# Editing a nanobody against a YbaB/EbfC family protein

The starting design is a nanobody (VHH) that sets its three CDR loops against a mostly helical surface of the YbaB/EbfC family DNA-binding protein from Actinomadura logoneensis. All structures and binding effects described here are computed predictions, not measurements.

Target: MGMGDLDEAANRMSIIEDQVTEYTNRLDSAFALVSSSFFVGEIGDGLGTVVINGAGDLVEVNFAPERVCETRAQELSEKLMAALASARAEKFERLRGDLKRAAREIIF

Starting nanobody: QVQLVESGGGLVQPGGRLRLSCAASGFTSSILLMQWYRQSPGTERELVAAIFPDGGITDYGDSVKGRFTISRDNAKTTVYLEMNSLKPEDTATYYCSALTRRSLYWGRGTQVTVSS

Predicted starting complex, target first:
């Protein structure tokens, strides 16, 4: 094996490392974007909204007071849980889209 | 040492099904993404499916969407590709890959042949 072969091998390793760094940066950016975002779920029948953060934690609940006063507790609970599920689904779909876009550019 | 070992390939008739497995071992860095690729002689590698370990997010190539399902076990050491409604066009060597912050790793591949 000549010195030219060793230089070519070293150059190929450097190119692979640069590509891996670029790909991991794209994935990090997708995660960071979602992590810094908020997602809103509508509580049905105009009862209000819920807000989750990028970690999926519930951080805000906004009720329409007049509507809530006339809503049974079990019905409100069910609609609140559905709103939370909707917000989490929206977060998941946004992350999915961002990750799919980033991953499609990793093909060697 | 890092290893990715594919298994489950074989000969199957059109319309058949197979399950491929990819066992990962020896990784010291977190796996950010695991993928299945396939390649027929004289062609470029084609993405088949991808799975992100955190949350089970998946993606599929257009030609296999609805027929193939990628999944992983709870121990997170094995990734599967469930292949249904197989067509002659699915004939290829199937490769597993894993991306870490240090490198992109490839398995040796497993052959899938769909023929009458």

Numbering is sequential along each chain, with no antibody scheme. In CDR2, F52 rests on target L27 and L99, D54 lies against target F31, and I57 meets target F92, L95, R96 and L99. Binder D59 forms salt bridges with target K100 and R104. Binder L32 in CDR1 and binder L99 in CDR3 both touch target T24. Also in CDR3, R101 pairs with target D28, and L104 leans on the target's terminal F108.

## CDR3 and the neighboring loops

The first variant, D54N+L104I, is predicted to strengthen binding. N54 gives up the contact with target F31, while I104 keeps target F108 and adds V20 and Y23. Binder L33 gains target I106, and binder L99 leaves target T24. Isoleucine's branching may suit this hydrophobic patch, but the effects of the two edits cannot be separated. Both carry forward in the running best.

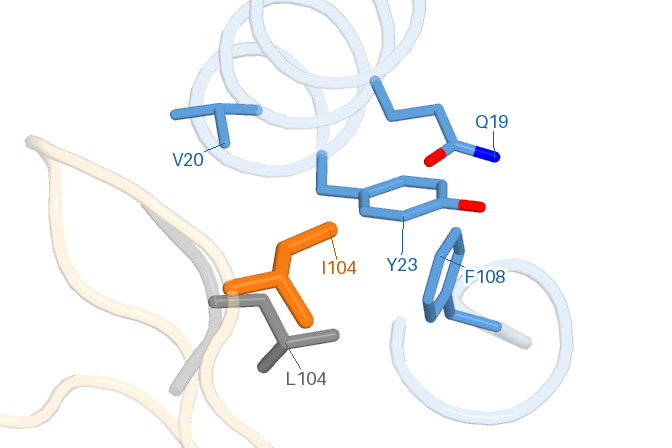
L104I beside target Q19, V20, Y23 and F108, with the old side chain gray, the new one orange and target residues blue. In every panel, a dashed line is a polar contact in that particular model; the text counts only contacts that most of the models share.

L32T+S103Y is predicted to be strongly deleterious and is dropped. In the running best, L32 contacts target T24, and S103 in CDR3 grazes target I16 and V20. The variant cannot be placed reliably on the target. Threonine may offer too little nonpolar surface, or tyrosine may be too bulky, but no new contacts are available to decide.

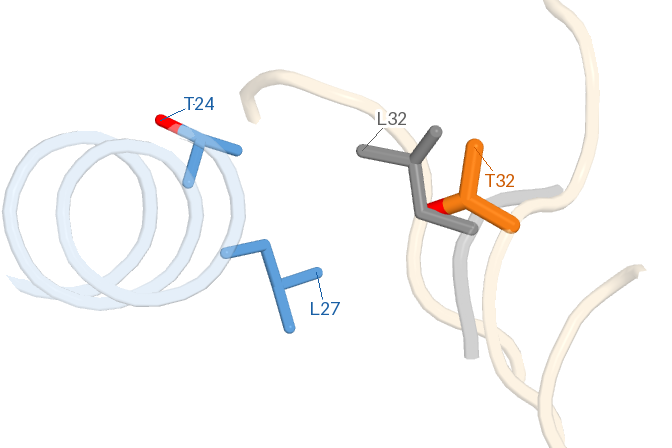
L32T overlaid on the earlier pose, near target T24 and L27.

## Where CDR2 meets target L27, L99 and A103

With F52V alone, the modelled interaction gets much weaker. The phenylalanine spans target L27, L99 and A103, and with valine no dependable binding arrangement emerges. A short, branched side chain probably cannot cover the same nonpolar surface, so F52 stays.

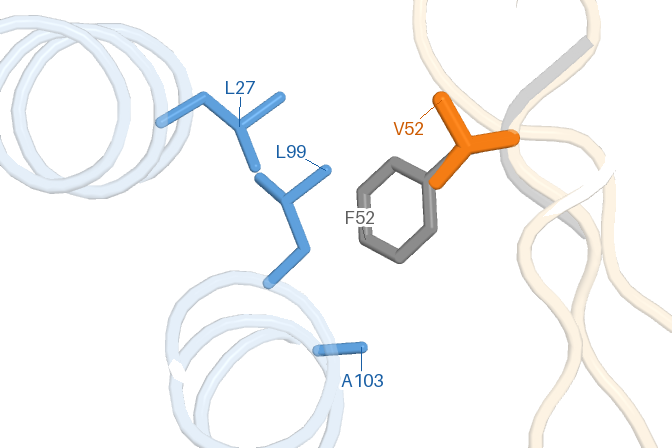
F52V overlaid on the earlier pose, with target L27, L99 and A103.

F52L+L99F is also predicted to weaken binding greatly. It removes the ring at 52 and adds one in CDR3, where binder L99 lies against target V20 and Y23. The resulting orientation is uncertain. Leucine may be a poor substitute for the flat ring, though the extra bulk in CDR3 could contribute too. Neither edit is kept.

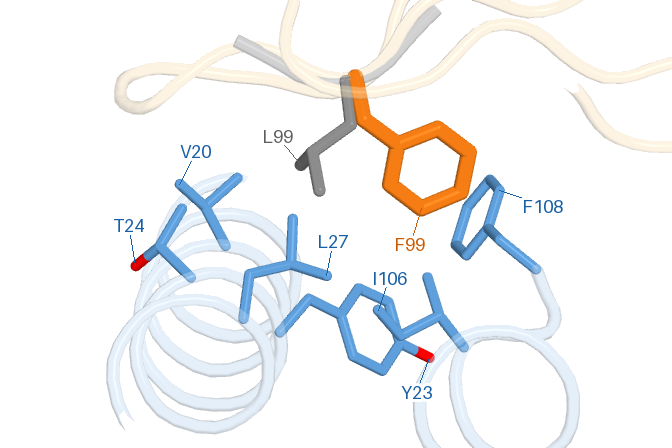
Binder L99F on the earlier pose, among target V20, Y23, T24, L27, I106 and F108.

For F52G+S103E, the prediction is a large loss of binding. Glycine removes the side chain that covered target L27, L99 and A103, and glutamate puts a charge near the nonpolar target I16 and V20. Either could explain the lack of a credible complex, although F52V shows that editing position 52 can be enough. The running best is unchanged.

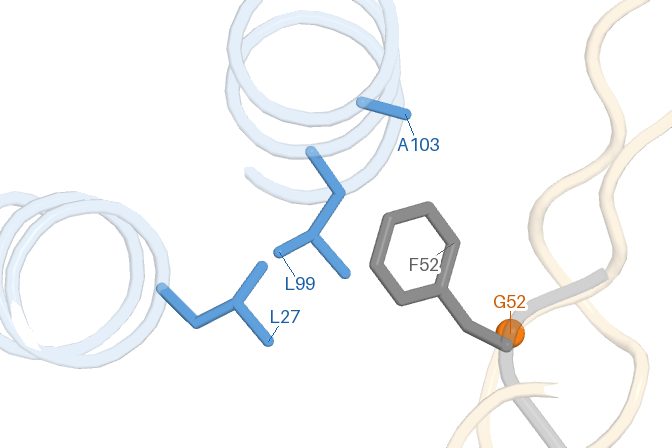
F52G on the earlier pose, facing target L27, L99 and A103.

## The target's tail and the patch around its F31

L33I+R102K is predicted to be neutral and is not adopted. In CDR1, position 33 trades its contact with target I106 for glancing ones with A103 and F108. In CDR3, lysine skims target V20 just as arginine did, while framework K65 comes near the similarly charged target R104. Both edits preserve side-chain character, which may be why so little changes.

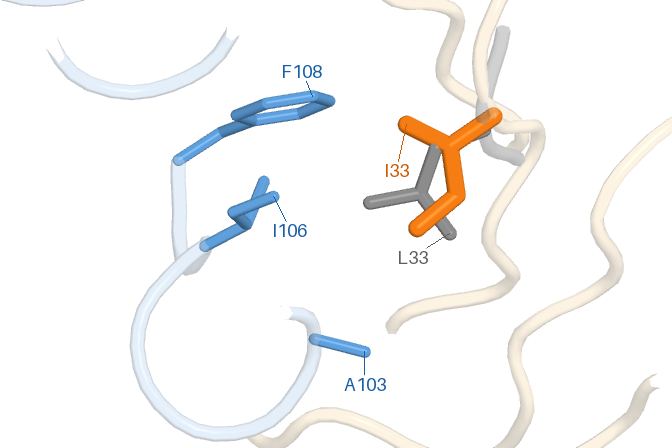
L33I with target A103, I106 and F108.

The single edit G55Y is predicted to be beneficial. Glycine at this CDR2 position has no lasting contact, whereas tyrosine reaches target F31 and L95. The ring likely covers hydrophobic surface that was going unused, extending the patch held by binder F52 and I57. Y55 joins the running best.

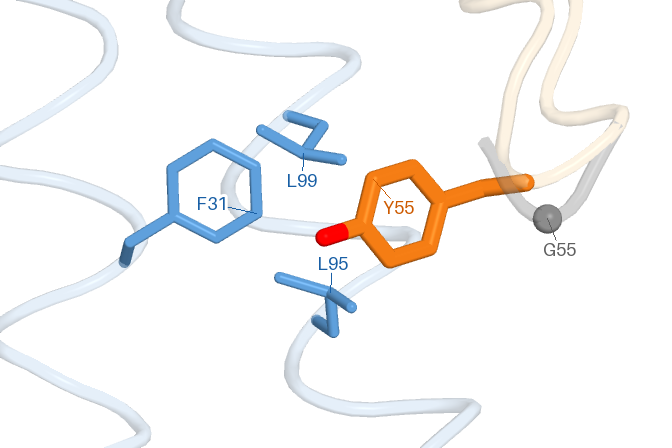
G55Y with target F31, L95 and L99.

The modelled interaction gets weaker with L33I+I104L. Position 33 shifts from target I106 to A103. Leucine at 104 retains target F108 but loses Q19, V20 and Y23, and binder S97 and L99 both come off F108. Since L33I was tolerated in another pairing, suspicion falls on the return to leucine, though this variant does not isolate it. Both edits are discarded.

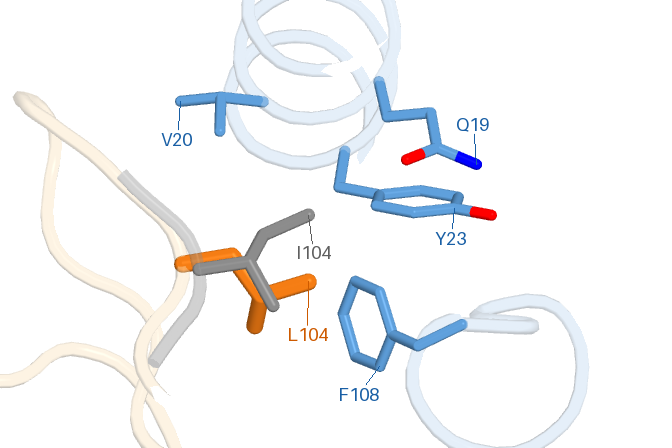
I104L with target Q19, V20, Y23 and F108.

F52G+Y55F is predicted to be severely deleterious. It strips away the ring facing target L27, L99 and A103 and takes the hydroxyl off the ring facing target F31 and L95, leaving no trustworthy placement. Given the earlier F52 variants, glycine is a plausible cause, so this says little about the hydroxyl. Neither edit survives.

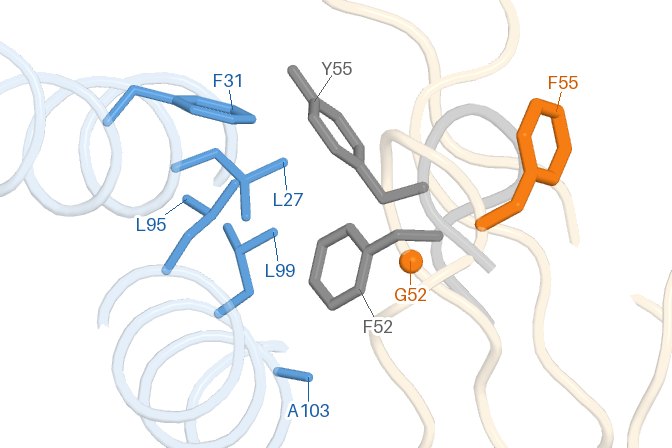
F52G+Y55F on the earlier pose, with target L27, F31, L95, L99 and A103.

On its own, Y55S is predicted to weaken binding sharply, so tyrosine stays. Serine is presumably too short and polar to cover target F31 and L95, and the complex is no longer well defined. Yet earlier designs docked with glycine here, so the lost contacts do not fully explain the size of the drop.

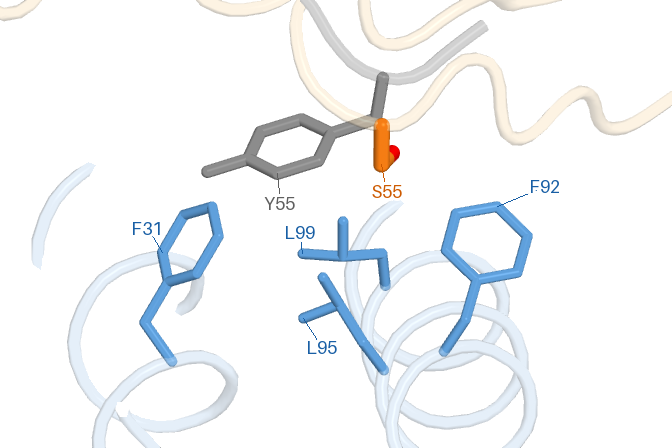
Y55S on the earlier pose, near target F31, F92, L95 and L99.

## CDR3 against target V20, Y23 and F108

T100V+I104Q makes the modelled interaction far weaker and is set aside. Beforehand, binder T100 only brushes target V20 and T24, while I104 sits among target Q19, V20, Y23 and F108. Afterward the nanobody has no convincing position. A polar amide in that largely hydrophobic spot is a reasonable suspect, but an effect of T100V cannot be excluded.

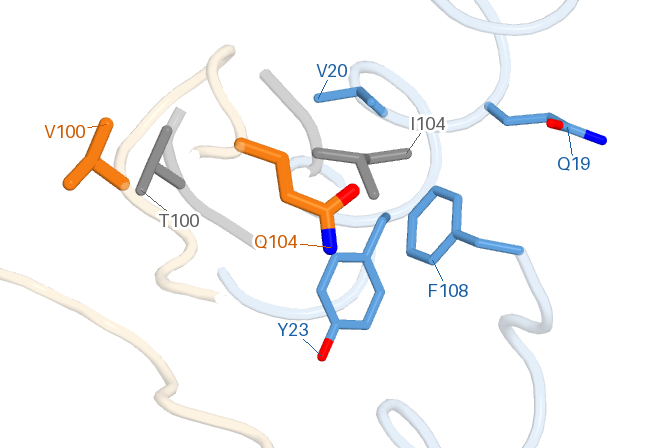
T100V+I104Q with target Q19, V20, Y23 and F108.

The binder edit L99G leaves predicted binding about the same. Leucine's contacts with target V20, Y23 and F108 give way to a backbone hydrogen bond to Y23. Binder Q35 moves its hydrogen bond from the backbone of target I106 to that of A103, L33 loses target I106, and Y37 loses its bond to the target F108 backbone. Meanwhile binder L47 gains target R104, and Y55 gains target L99. These exchanges appear to cancel, and the running best keeps leucine.

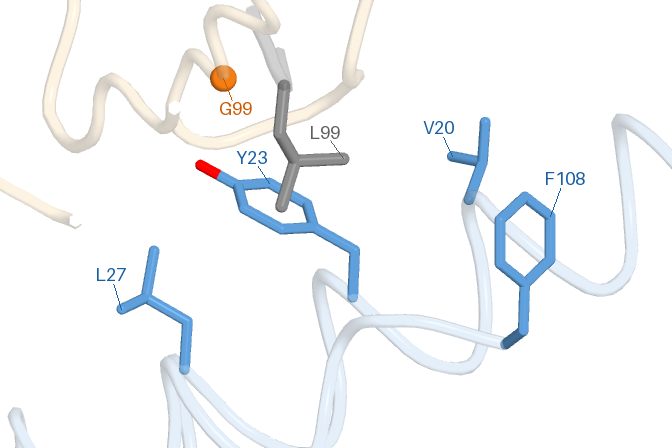
Binder L99G with target V20, Y23, L27 and F108.

L33I+L99W is predicted to be highly deleterious. Tryptophan contacts target Y23, I106 and I107 but gives up V20 and F108, while I33 moves from target I106 to L27. Binder Q35 and Y37 lose their hydrogen bonds to the tail's backbone, and Y37 slides from target F108 to I107. A salt bridge from binder D59 to target K100 and a backbone hydrogen bond from T100 to target Y23 do not compensate. The large indole may displace the tail, although it is not tested alone. Neither edit carries forward.

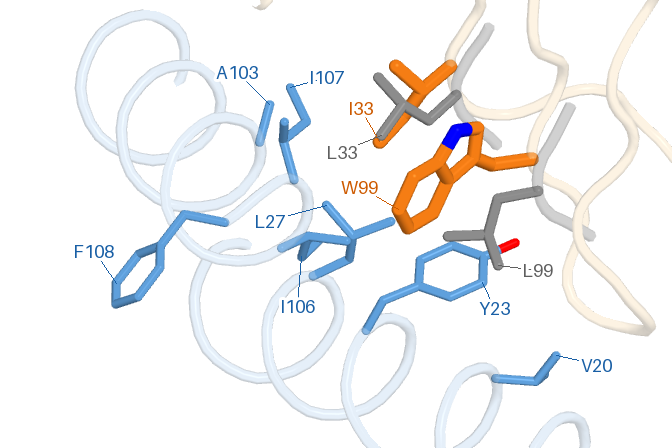
L33I+L99W among target V20, Y23, L27, A103, I106, I107 and F108.

## The target's charged residues D28, K100 and R104

A much weaker interaction is modelled for Y55F+D59G, which is dropped. In the running best, Y55 covers target F31 and L95, and D59 lies against target K100 while pairing with R104. The variant has no reliable bound geometry. The missing salt bridge, a more flexible backbone or the lost hydroxyl could each contribute.

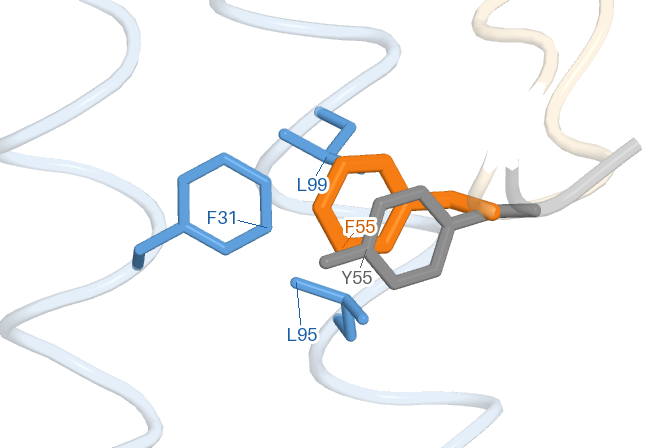
Y55F on the earlier pose, beside target F31, L95 and L99.

R101E, a charge reversal in CDR3, is predicted to weaken binding. Arginine's salt bridge to target D28 disappears, and glutamate merely grazes target V20. A new backbone hydrogen bond from binder Y60 to target R104 does not offset this. The acidic D28 apparently favors a positive partner, and R101 remains.

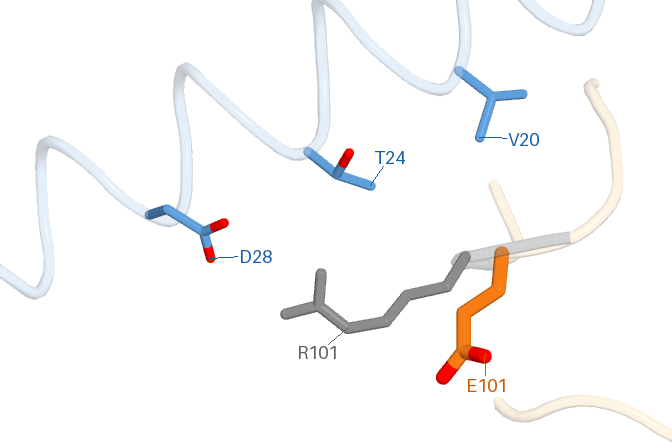
R101E with target V20, T24 and D28.

With D59Y, the modelled interaction gets stronger. Aspartate's contact with target K100 and salt bridge to R104 are replaced by a ring lying against target A103 and R104. Binder Y55 also gains target L99, although binder Y37 and S97 stop pressing against target F108 and binder L99 leaves target Y23. Covering alanine and the long arginine side chain may be worth more than an ion pair that competes with water. Y59 enters the running best.

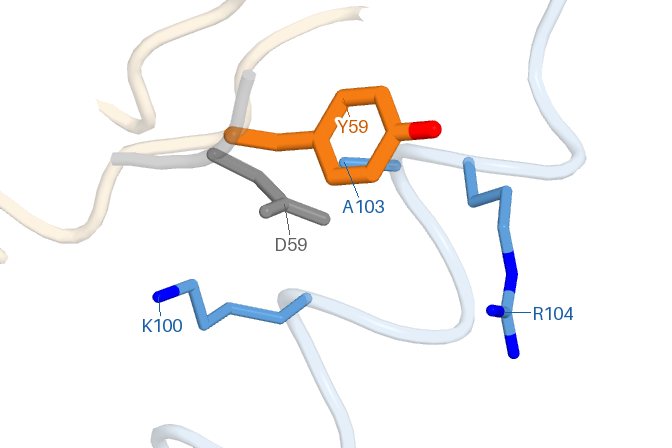
D59Y with target K100, A103 and R104.

## CDR1 beside target I106

L33F is predicted to be deleterious and is not kept. Phenylalanine adds target A103 and F108 to leucine's contact with I106. Binder Q35 gains contact with target F108 and a hydrogen bond to its backbone, and Y59 reaches target K100. However, binder L32 loses target L27, Y55 loses target L99, and Y37 loses its bond to the F108 backbone. The larger ring seems to gain local contact at the expense of the fit elsewhere.

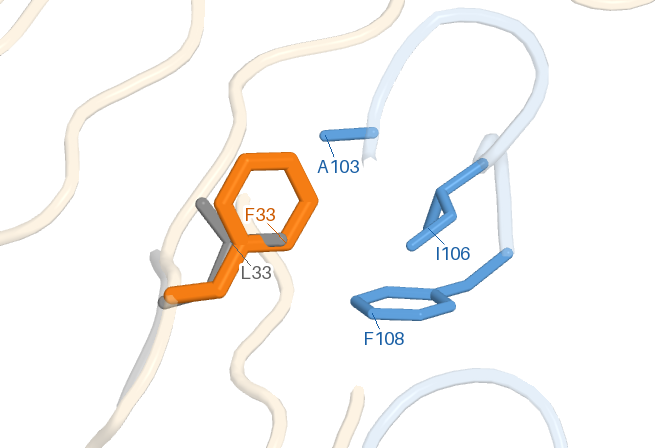
L33F with target A103, I106 and F108.

## The whole interface

The overall best design is D54N+G55Y+D59Y+L104I. It is predicted to bind far better than the start, with moderate confidence in the modelled interface.

Final nanobody: QVQLVESGGGLVQPGGRLRLSCAASGFTSSILLMQWYRQSPGTERELVAAIFPNYGITYYGDSVKGRFTISRDNAKTTVYLEMNSLKPEDTATYYCSALTRRSIYWGRGTQVTVSS

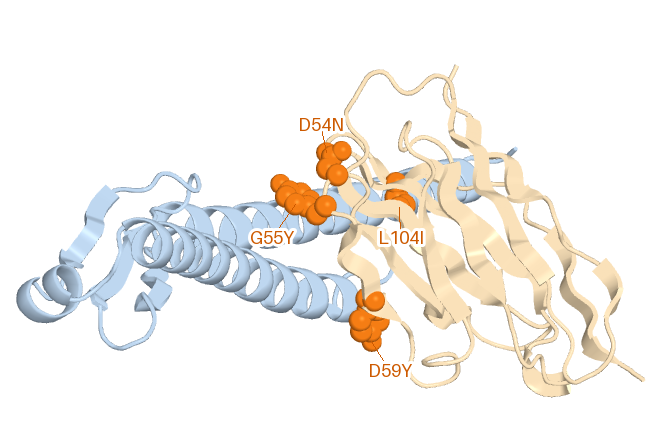
The final complex, with the target pale blue, the binder pale orange and the side chains that differ from the start as orange spheres.

The predictions favor an aromatic, hydrophobic CDR2 face. F52 covers target L27, L99 and A103, Y55 covers target F31, L95 and L99, and Y59 lies on target A103 and R104. Binder I57, never edited, fills in against target F92, L95, R96 and L99.

In CDR3 they favor a positive side chain at 101 opposite target D28, and probably isoleucine at 104, although that position only changes alongside others and ends up contacting just target F108. Leucine suits binder positions 33 and 99, with isoleucine at 33 tolerated in one pairing and glycine tolerated at 99. These modest sizes seem to leave room for binder Q35, Y37 and R45 to hydrogen-bond to the backbone of the target's tail, while binder W106 rests on its F108.

The predictions argue against shrinking F52, putting serine at 55, reversing the charge at 101 or placing phenylalanine at 33. On the less direct evidence of paired edits, they also discourage large aromatics at binder position 99 and glutamine at 104.